Interviewer: The target is the sulfur carrier subunit of molybdopterin synthase, from an unclassified alphaproteobacterium. Its site mixes greasy side chains with charges and exposed backbone. How can a nanobody cover the first while satisfying the polar groups it takes away from water?

The target sequence is: MVKILYFSWVRDKINKEQEDIFLPKNILTVKDLCQWLVKNNSSYATIFKNTKLIKVAINQEYASFNDLIKDTDEIAFFPPVTGG

The starting nanobody is: QVQLQESGGGLVQAGGSLRLSCVASGRTISTDMMVWFRQAPGKERKFVAAIDGTRKIFAESVKGRFTISRDNAKNTVHLQMNSLKPEDTAVYYCHSYDYRGDIHYWGKGTQVTVSS

Co-folded model of the target and the binder:
């Protein structure tokens, strides 16, 4: 299962600190995961419809939404870290 | 008013270590996401590390060499920098995100210089 962590105001918007997700076979990238989350629960749309508003890490390392993910990964979503 | 003050910078030989501190006043930062950035001369500001609760994120370039920690009793966050390289030379800034994400606080920065 993929573990998803929500940092800072992302946690408050999603109303969860974390969740475990069975990763469907057709989900390859972080971006695919975000689109799938929105499709399965529209409450995620406020955060994930525009990924320019958030950043992602895979296994504690800063990453890109285009990076590949595995069903054993820990994926963190957090606020922009460029100051702006 | 809220202020973040960095300290612990200085001149160090390559391979050495420094410990940076960021002390907050005017608000309790125990529930904030705290971030270290760095800015080399003529370069844009870049992410170094973040901590939210006990959870940590690192830039690829520093993972395994730097550690981030929080001391809530002293309203302070630390960046332990080991195995320093000349490429780590920069002004290091502390940054906080409040629970709403609307308000951002920046420190004034502390210079770290790593000589070869």
């Amino acid at each position: 299962m993929v573990k998803i962590l929500y940092f800072s105001w992302v946690r408050d918007k999603i109303n969860k600190e974390q969740e475990d997700i069975f990763l469907p076979k057709n989900i390859l990238t972080v971006k695919d995961l975000c689109q799938w989350l929105v499709k399965n629960n529209s409450s995620y749309a406020t955060i994930f419809k525009n990924t320019k508003l958030i950043k992602v890490a895979i296994n504690q390392e800063y990453a890109s939404f285009n990076d590949l993910i595995k069903d054993t990964d820990e994926i963190a979503f957090f606020p922009p870290v460029t100051g702006g | 008013q809220v202020q973040l003050q960095e300290s612990g910078g200085g001149l160090v030989q390559a391979g050495g270590s420094l410990r940076l501190s960021c002390v907050a006043s005017g608000r309790t930062i125990s529930t904030d996401m705290m971030v270290w950035f760095r800015q080399a001369p003529g370069k844009e500001r870049k992410f170094v590390a973040a901590i939210d609760g006990t959870r940590k994120i690192f830039a690829e370039s520093v993972k395994g060499r730097f550690t981030i920690s929080r001391d809530n009793a002293k309203n302070t966050v630390h960046l332990q920098m080991n195995s320093l390289k000349p490429e780590d030379t920069a002004v290091y800034y502390c940054h906080s995100y409040d629970y709403r994400g609307d308000i951002h606080y920046w420190g004034k920065g502390t210079q770290v210089t790593v000589s070869s």

Designer: That depends on shape as well as chemistry. All structures and binding effects here are computed, and would need experiments to confirm them. Numbering runs sequentially along each chain, without an antibody scheme.

Interviewer: Each candidate is compared with the working design, the best so far. What does Y97K do in the binder's CDR3?

Designer: It is predicted to diminish binding sharply. The tyrosine rests on target P79 and hydrogen-bonds to the backbone of P80, while the lysine candidate has no reliable docked position. A flexible, charged chain is probably a poor substitute for a ring against proline. Tyrosine stays.

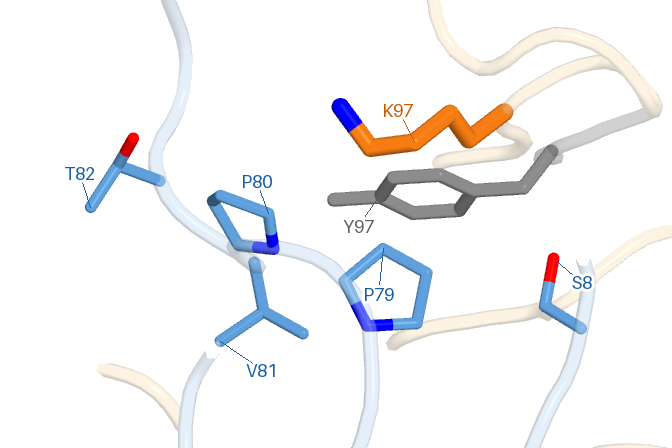
Y97K near target S8, P79, P80, V81 and T82, with the old side chain gray, the new one orange and target residues blue. Dashes in these pictures mark polar contacts in a single prediction; the text goes by what most predictions agree on, which may be fewer bonds.

Interviewer: And G53R, in CDR2?

Designer: This candidate is expected to be a stronger binder. Glycine makes no lasting contact, whereas arginine reaches target E17 and forms a salt bridge. That apparently outweighs its closeness to the positive target R11. G53R enters the working design.

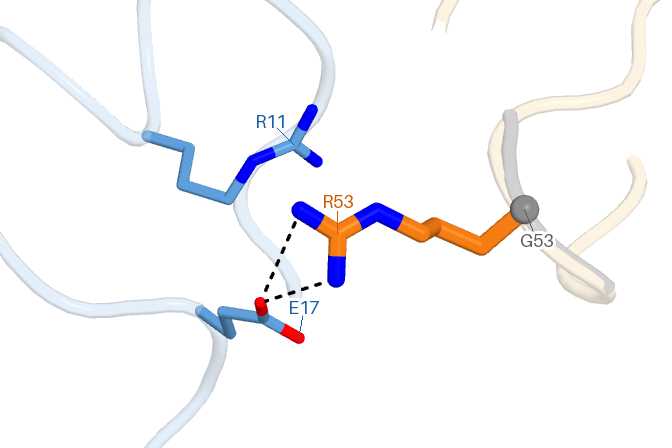
G53R with target R11 and E17.

Interviewer: What about F58Y, also in CDR2?

Designer: The prediction is essentially unchanged. Either residue pairs its backbone with those of target Q60 and Y62, and the added hydroxyl brings no evident benefit. Phenylalanine remains.

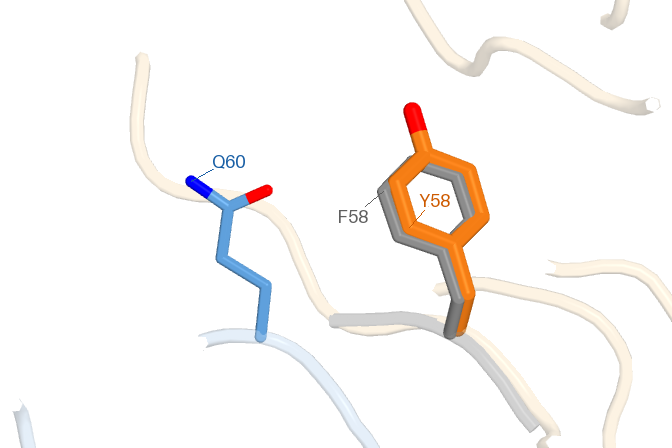
F58Y with target Q60.

Interviewer: How does K56P fare in the same loop?

Designer: It is predicted to boost binding. Lysine only grazes target F7 and Q60, while proline settles against Q60. Binder I57 now meets Q60 too, and binder Y99 gains a backbone hydrogen bond with target W9. Proline's restricted backbone may hold the loop in a suitable shape. It is carried forward.

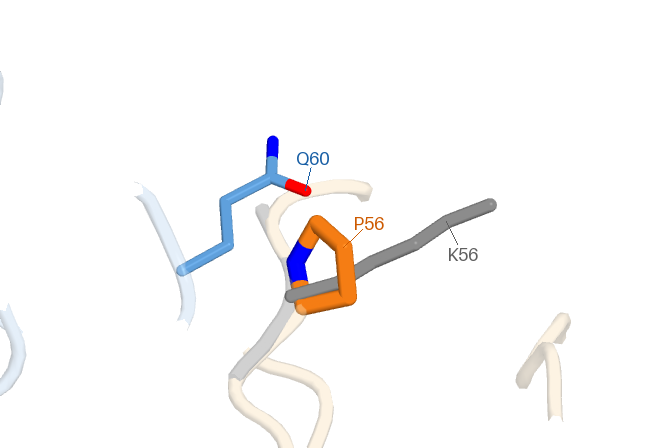
K56P with target Q60.

Interviewer: What happens with F58H?

Designer: It comes out far behind in the prediction. The backbone bonds to target Q60 and Y62 survive, and binder K63 trades its contact with target Q60 for a salt bridge to E61. Those changes hardly explain the drop. Perhaps the smaller, more polar ring supports the loop less well. The mutation is discarded.

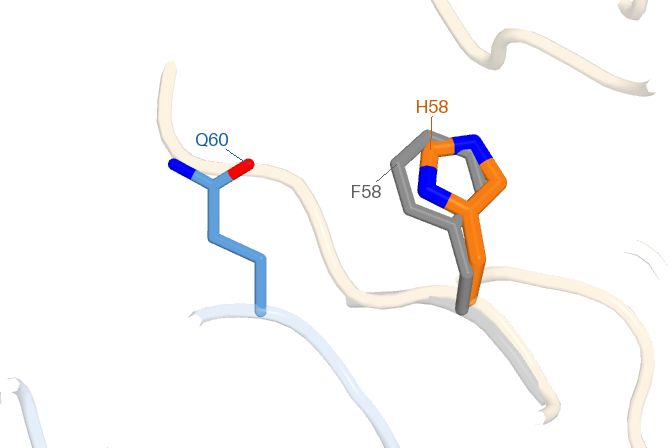
F58H with target Q60.

Interviewer: And D52P, in CDR2?

Designer: That is predicted to be very harmful. The aspartate lies against target F7, hydrogen-bonds to the backbone of S8 and forms a salt bridge with R11. With proline, no dependable complex emerges. It cannot supply those polar interactions and may also distort the loop, so aspartate stays.

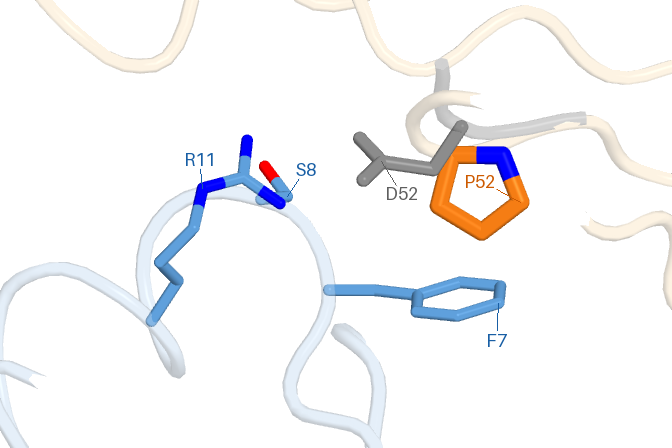
D52P laid onto the earlier design's pose, with target F7, S8 and R11.

Interviewer: What does I57V do in that loop?

Designer: It is predicted to be harmless, though no improvement. Isoleucine nestles among target F7, A57, Q60 and F78. Valine, one carbon smaller, loses Q60 but keeps the hydrophobic partners, which seem to matter more. The working design retains isoleucine.

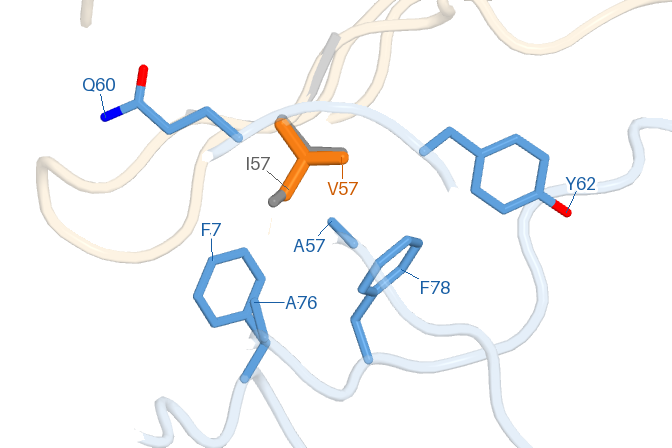
I57V with target F7, A57, Q60, Y62, A76 and F78.

Interviewer: How about D52S?

Designer: A much weaker binder is expected, and its placement on the target is uncertain. Serine can hydrogen-bond, but it is shorter than aspartate and has no charge to pair with target R11. Polarity alone appears insufficient, and the mutation is dropped.

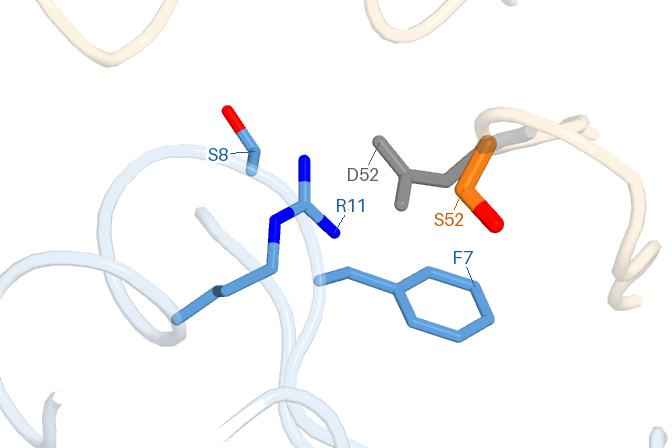
D52S laid onto the earlier design's pose, with target F7, S8 and R11.

Interviewer: What does F58Y give now that the binder carries P56?

Designer: Again, predicted binding hardly moves. The backbone pairing with target Q60 and Y62 persists, so the two rings look interchangeable in this setting too. F58 is kept.

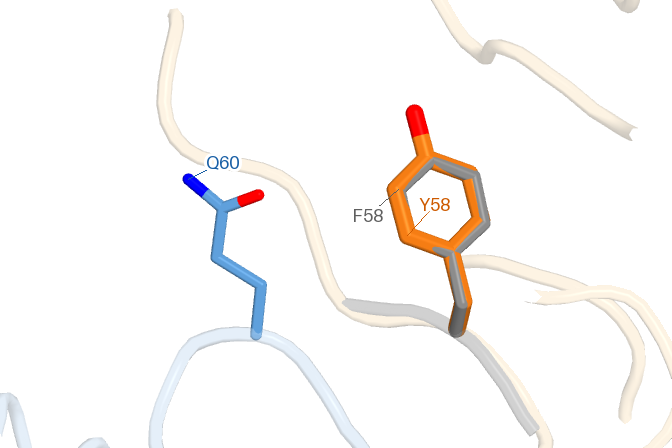
F58Y beside target Q60.

Interviewer: And F58D?

Designer: This is predicted to diminish binding greatly, despite the same backbone pairing. Binder I57 and K63 lose target Q60, and binder Y97 loses its bond to P80. New contacts, from binder R53 to target R11 and binder Y99 to S8 and W9, do not compensate. Together with histidine, this suggests that a large, mostly nonpolar ring helps position the binder. Phenylalanine stays.

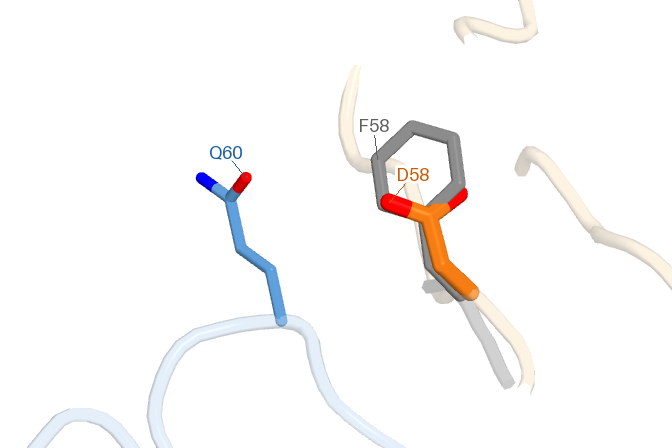
F58D with target Q60.

Interviewer: What about R100Q, in CDR3?

Designer: It comes out level in the prediction. Arginine and glutamine both just brush target W9, so the charge seems to contribute little at this stage. Binder Y97 loses its hydrogen bond to target P80 without apparent cost. Arginine is retained.

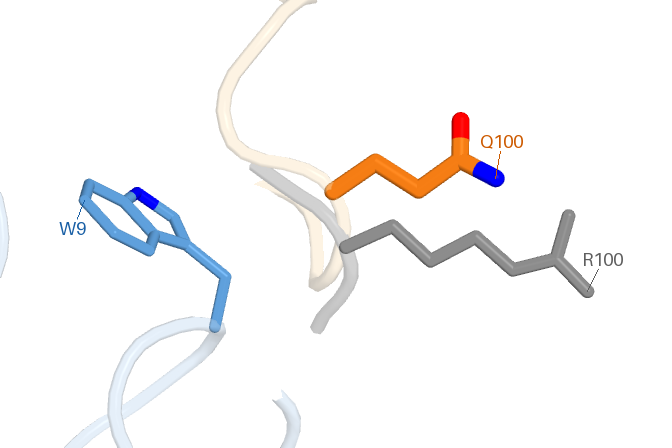
R100Q with target W9.

Interviewer: And its neighbor, with G101A?

Designer: That candidate comes out ahead in the prediction. Glycine skims target W9 and alanine has no persistent contact, so the effect looks indirect. Binder Y99 now leans on W9 and hydrogen-bonds to target D12, while binder R100 forms a salt bridge with D12. In exchange, binder M33 leaves target S8, and binder Y97 leaves P79 and P80. Alanine, being less flexible, may favor a CDR3 shape that faces the target's helix. It joins the working design.

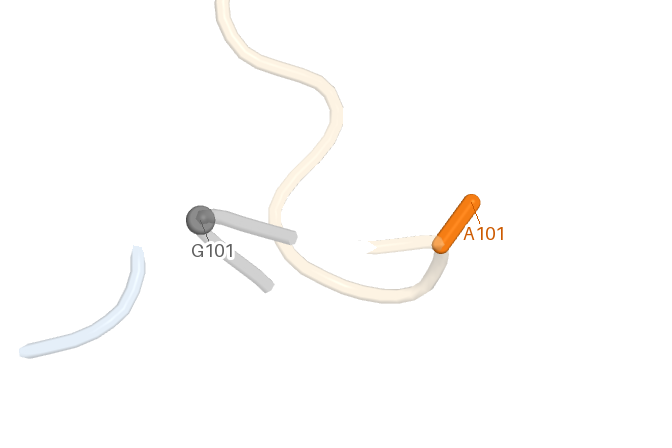
G101A, with the old binder laid onto the new pose and no target residue close enough to draw.

Interviewer: Back in CDR2, what does I57W do?

Designer: It is predicted to be severely harmful, leaving no trustworthy binding arrangement. Tryptophan is hydrophobic, but probably too bulky for the space isoleucine fills among target F7, A57, Q60 and F78. It is set aside.

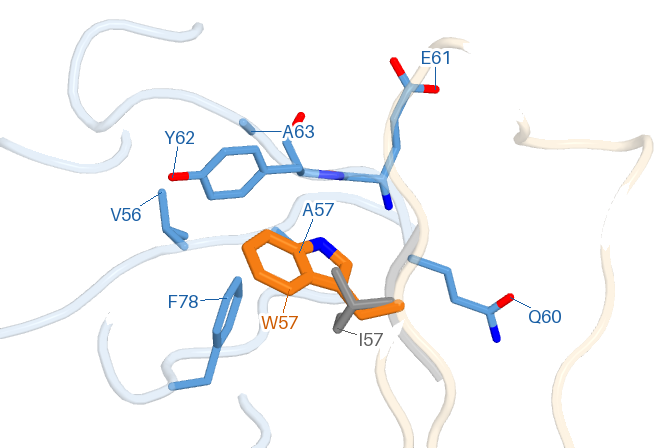
I57W laid onto the earlier design's pose, with target V56, A57, Q60, E61, Y62, A63 and F78.

Interviewer: And D52V?

Designer: The prediction puts it far behind. Valine still touches target F7 but loses the S8 hydrogen bond and R11 salt bridge. Binder R53 also loses target E17, and binder R55 exchanges a bond to the Y6 backbone for a salt bridge with E74. Binder M33 shifts from target F7 to F78 and V81. As proline and serine also suggest, the carboxylate seems to anchor this region. D52 remains.

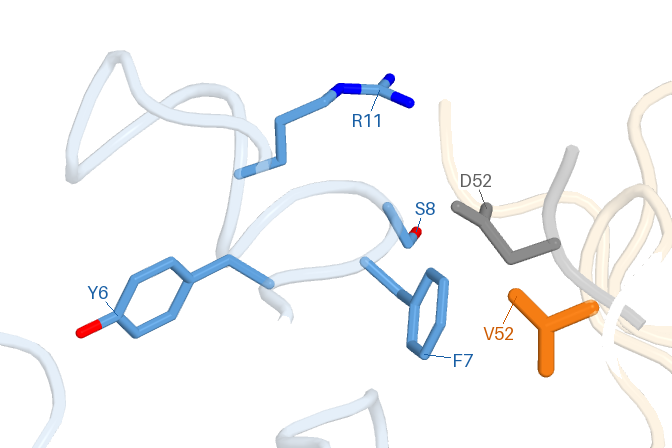
D52V with target Y6, F7, S8 and R11.

Interviewer: What happens in CDR1 with T28S?

Designer: It is predicted to be neutral. Neither residue engages the target steadily, which fits a small change away from the interface. Binder R45 picks up a contact with target G83 to no clear advantage, and threonine stays.

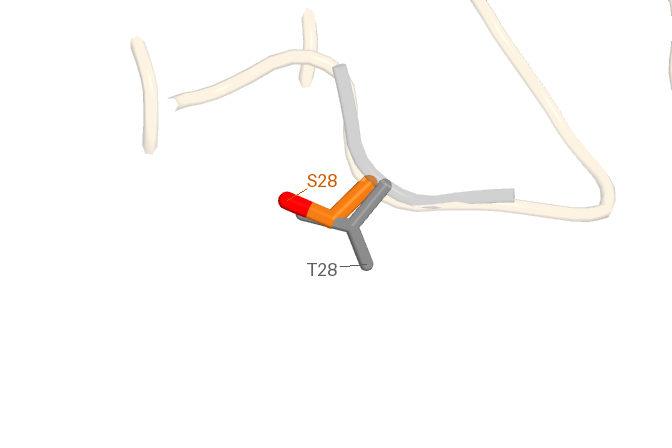
T28S, with no target residue close enough to draw.

Interviewer: What about P56K, restoring the original residue?

Designer: The reversal is expected to give a weaker binder. Lysine again makes only glancing contact with target F7 and Q60, and binder I57 loses Q60. Binder M33 gains target S8 and F78, and binder K63 bonds to the N59 backbone, but these fall short. Proline is kept, its predicted advantage holding with the altered CDR3.

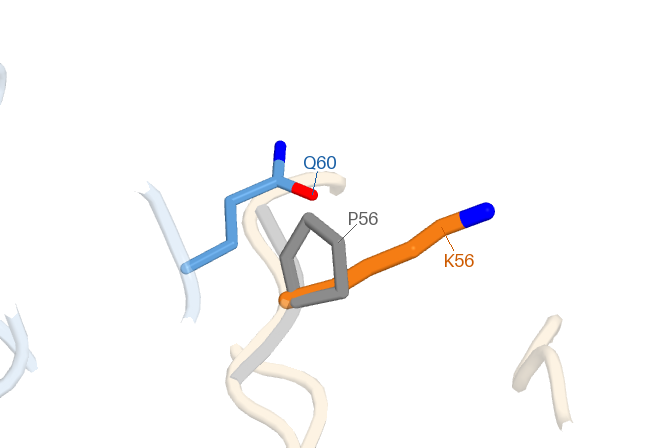
P56K with target Q60.

Interviewer: How does I57V fare with A101 in the binder?

Designer: Once more, it makes no real difference to predicted binding. Valine gives up target Q60 and holds F7, A57 and F78, so a branched hydrophobic side chain seems sufficient. Isoleucine stays.

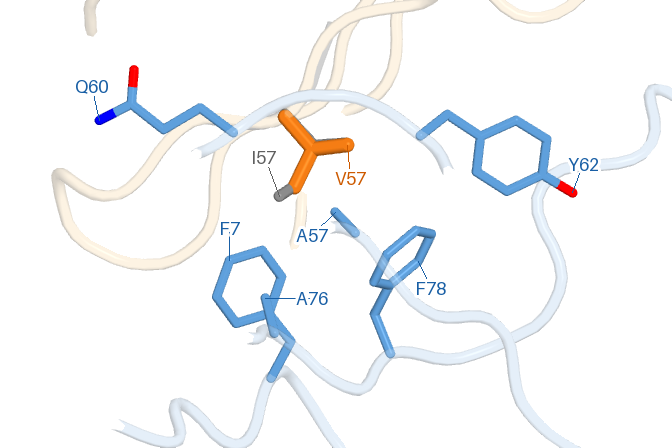
I57V among target F7, A57, Q60, Y62, A76 and F78.

Interviewer: And I57N?

Designer: It is predicted to diminish binding drastically, and no convincing complex forms. Asparagine is near isoleucine in size, but burying its amide against target F7 and F78 would probably cost hydrogen bonds to water without replacing them. It is not adopted.

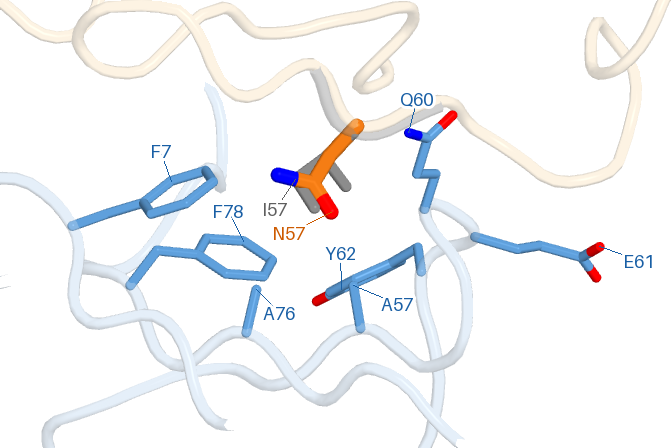
I57N laid onto the earlier design's pose, with target F7, A57, Q60, E61, Y62, A76 and F78.

Interviewer: What does I57A do?

Designer: This candidate is expected to be a far weaker binder, also without a reliable placement. A lone methyl group probably cannot fill the space between target F7 and F78 as valine or isoleucine can. I57 remains.

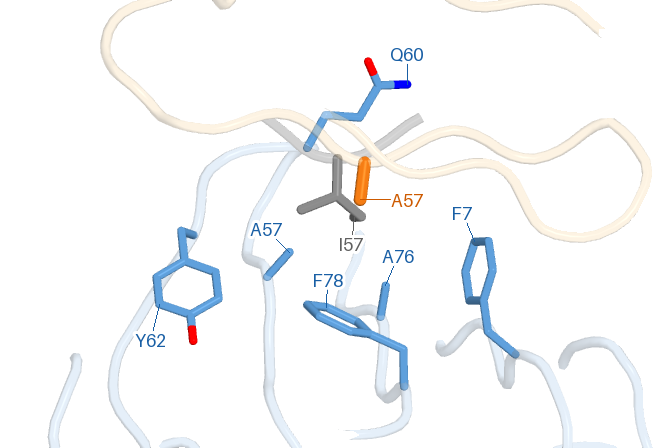
I57A with target F7, A57, Q60, Y62, A76 and F78.

Interviewer: Which design is best overall?

Designer: The one carrying G53R, K56P and G101A. It comes out far ahead of the start in the prediction, with a confidently modelled interface.

Its sequence is: QVQLQESGGGLVQAGGSLRLSCVASGRTISTDMMVWFRQAPGKERKFVAAIDRTRPIFAESVKGRFTISRDNAKNTVHLQMNSLKPEDTAVYYCHSYDYRADIHYWGKGTQVTVSS

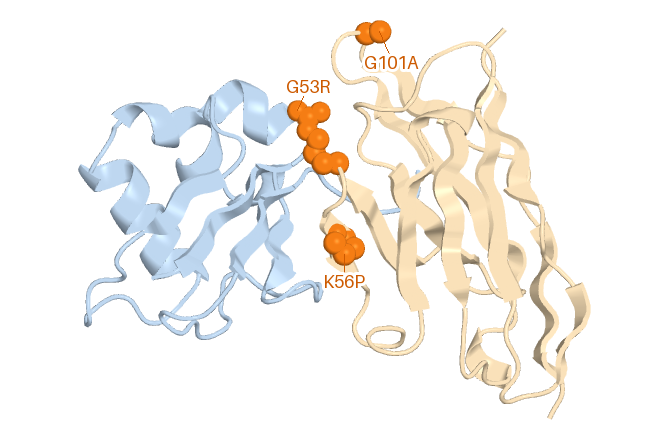
The final complex, with the target pale blue, the binder pale orange and side chains that differ from the start as orange spheres.

Interviewer: So what does this target want from a binder?

Designer: The predictions favor an interface built around CDR2. They favor aspartate at binder position 52, facing target S8 and R11, and isoleucine or valine at 57, against target F7, A57 and F78. Position 58 prefers phenylalanine or tyrosine, although its pairing with the target uses backbone. Arginine at 53 reaches target E17, and proline at 56 rests on Q60.

In CDR3, alanine at 101 is favored, apparently letting binder Y99 and R100 engage the helix bearing target W9 and D12. Binder V35, F37 and F47 cover target V81, though no candidate tests them.

The predictions argue against losing the carboxylate at binder 52, putting a tiny, polar or oversized residue at 57, or using histidine or aspartate at 58. Lysine at 97 is also disfavored, at least in the starting design, where the tyrosine still touches the target.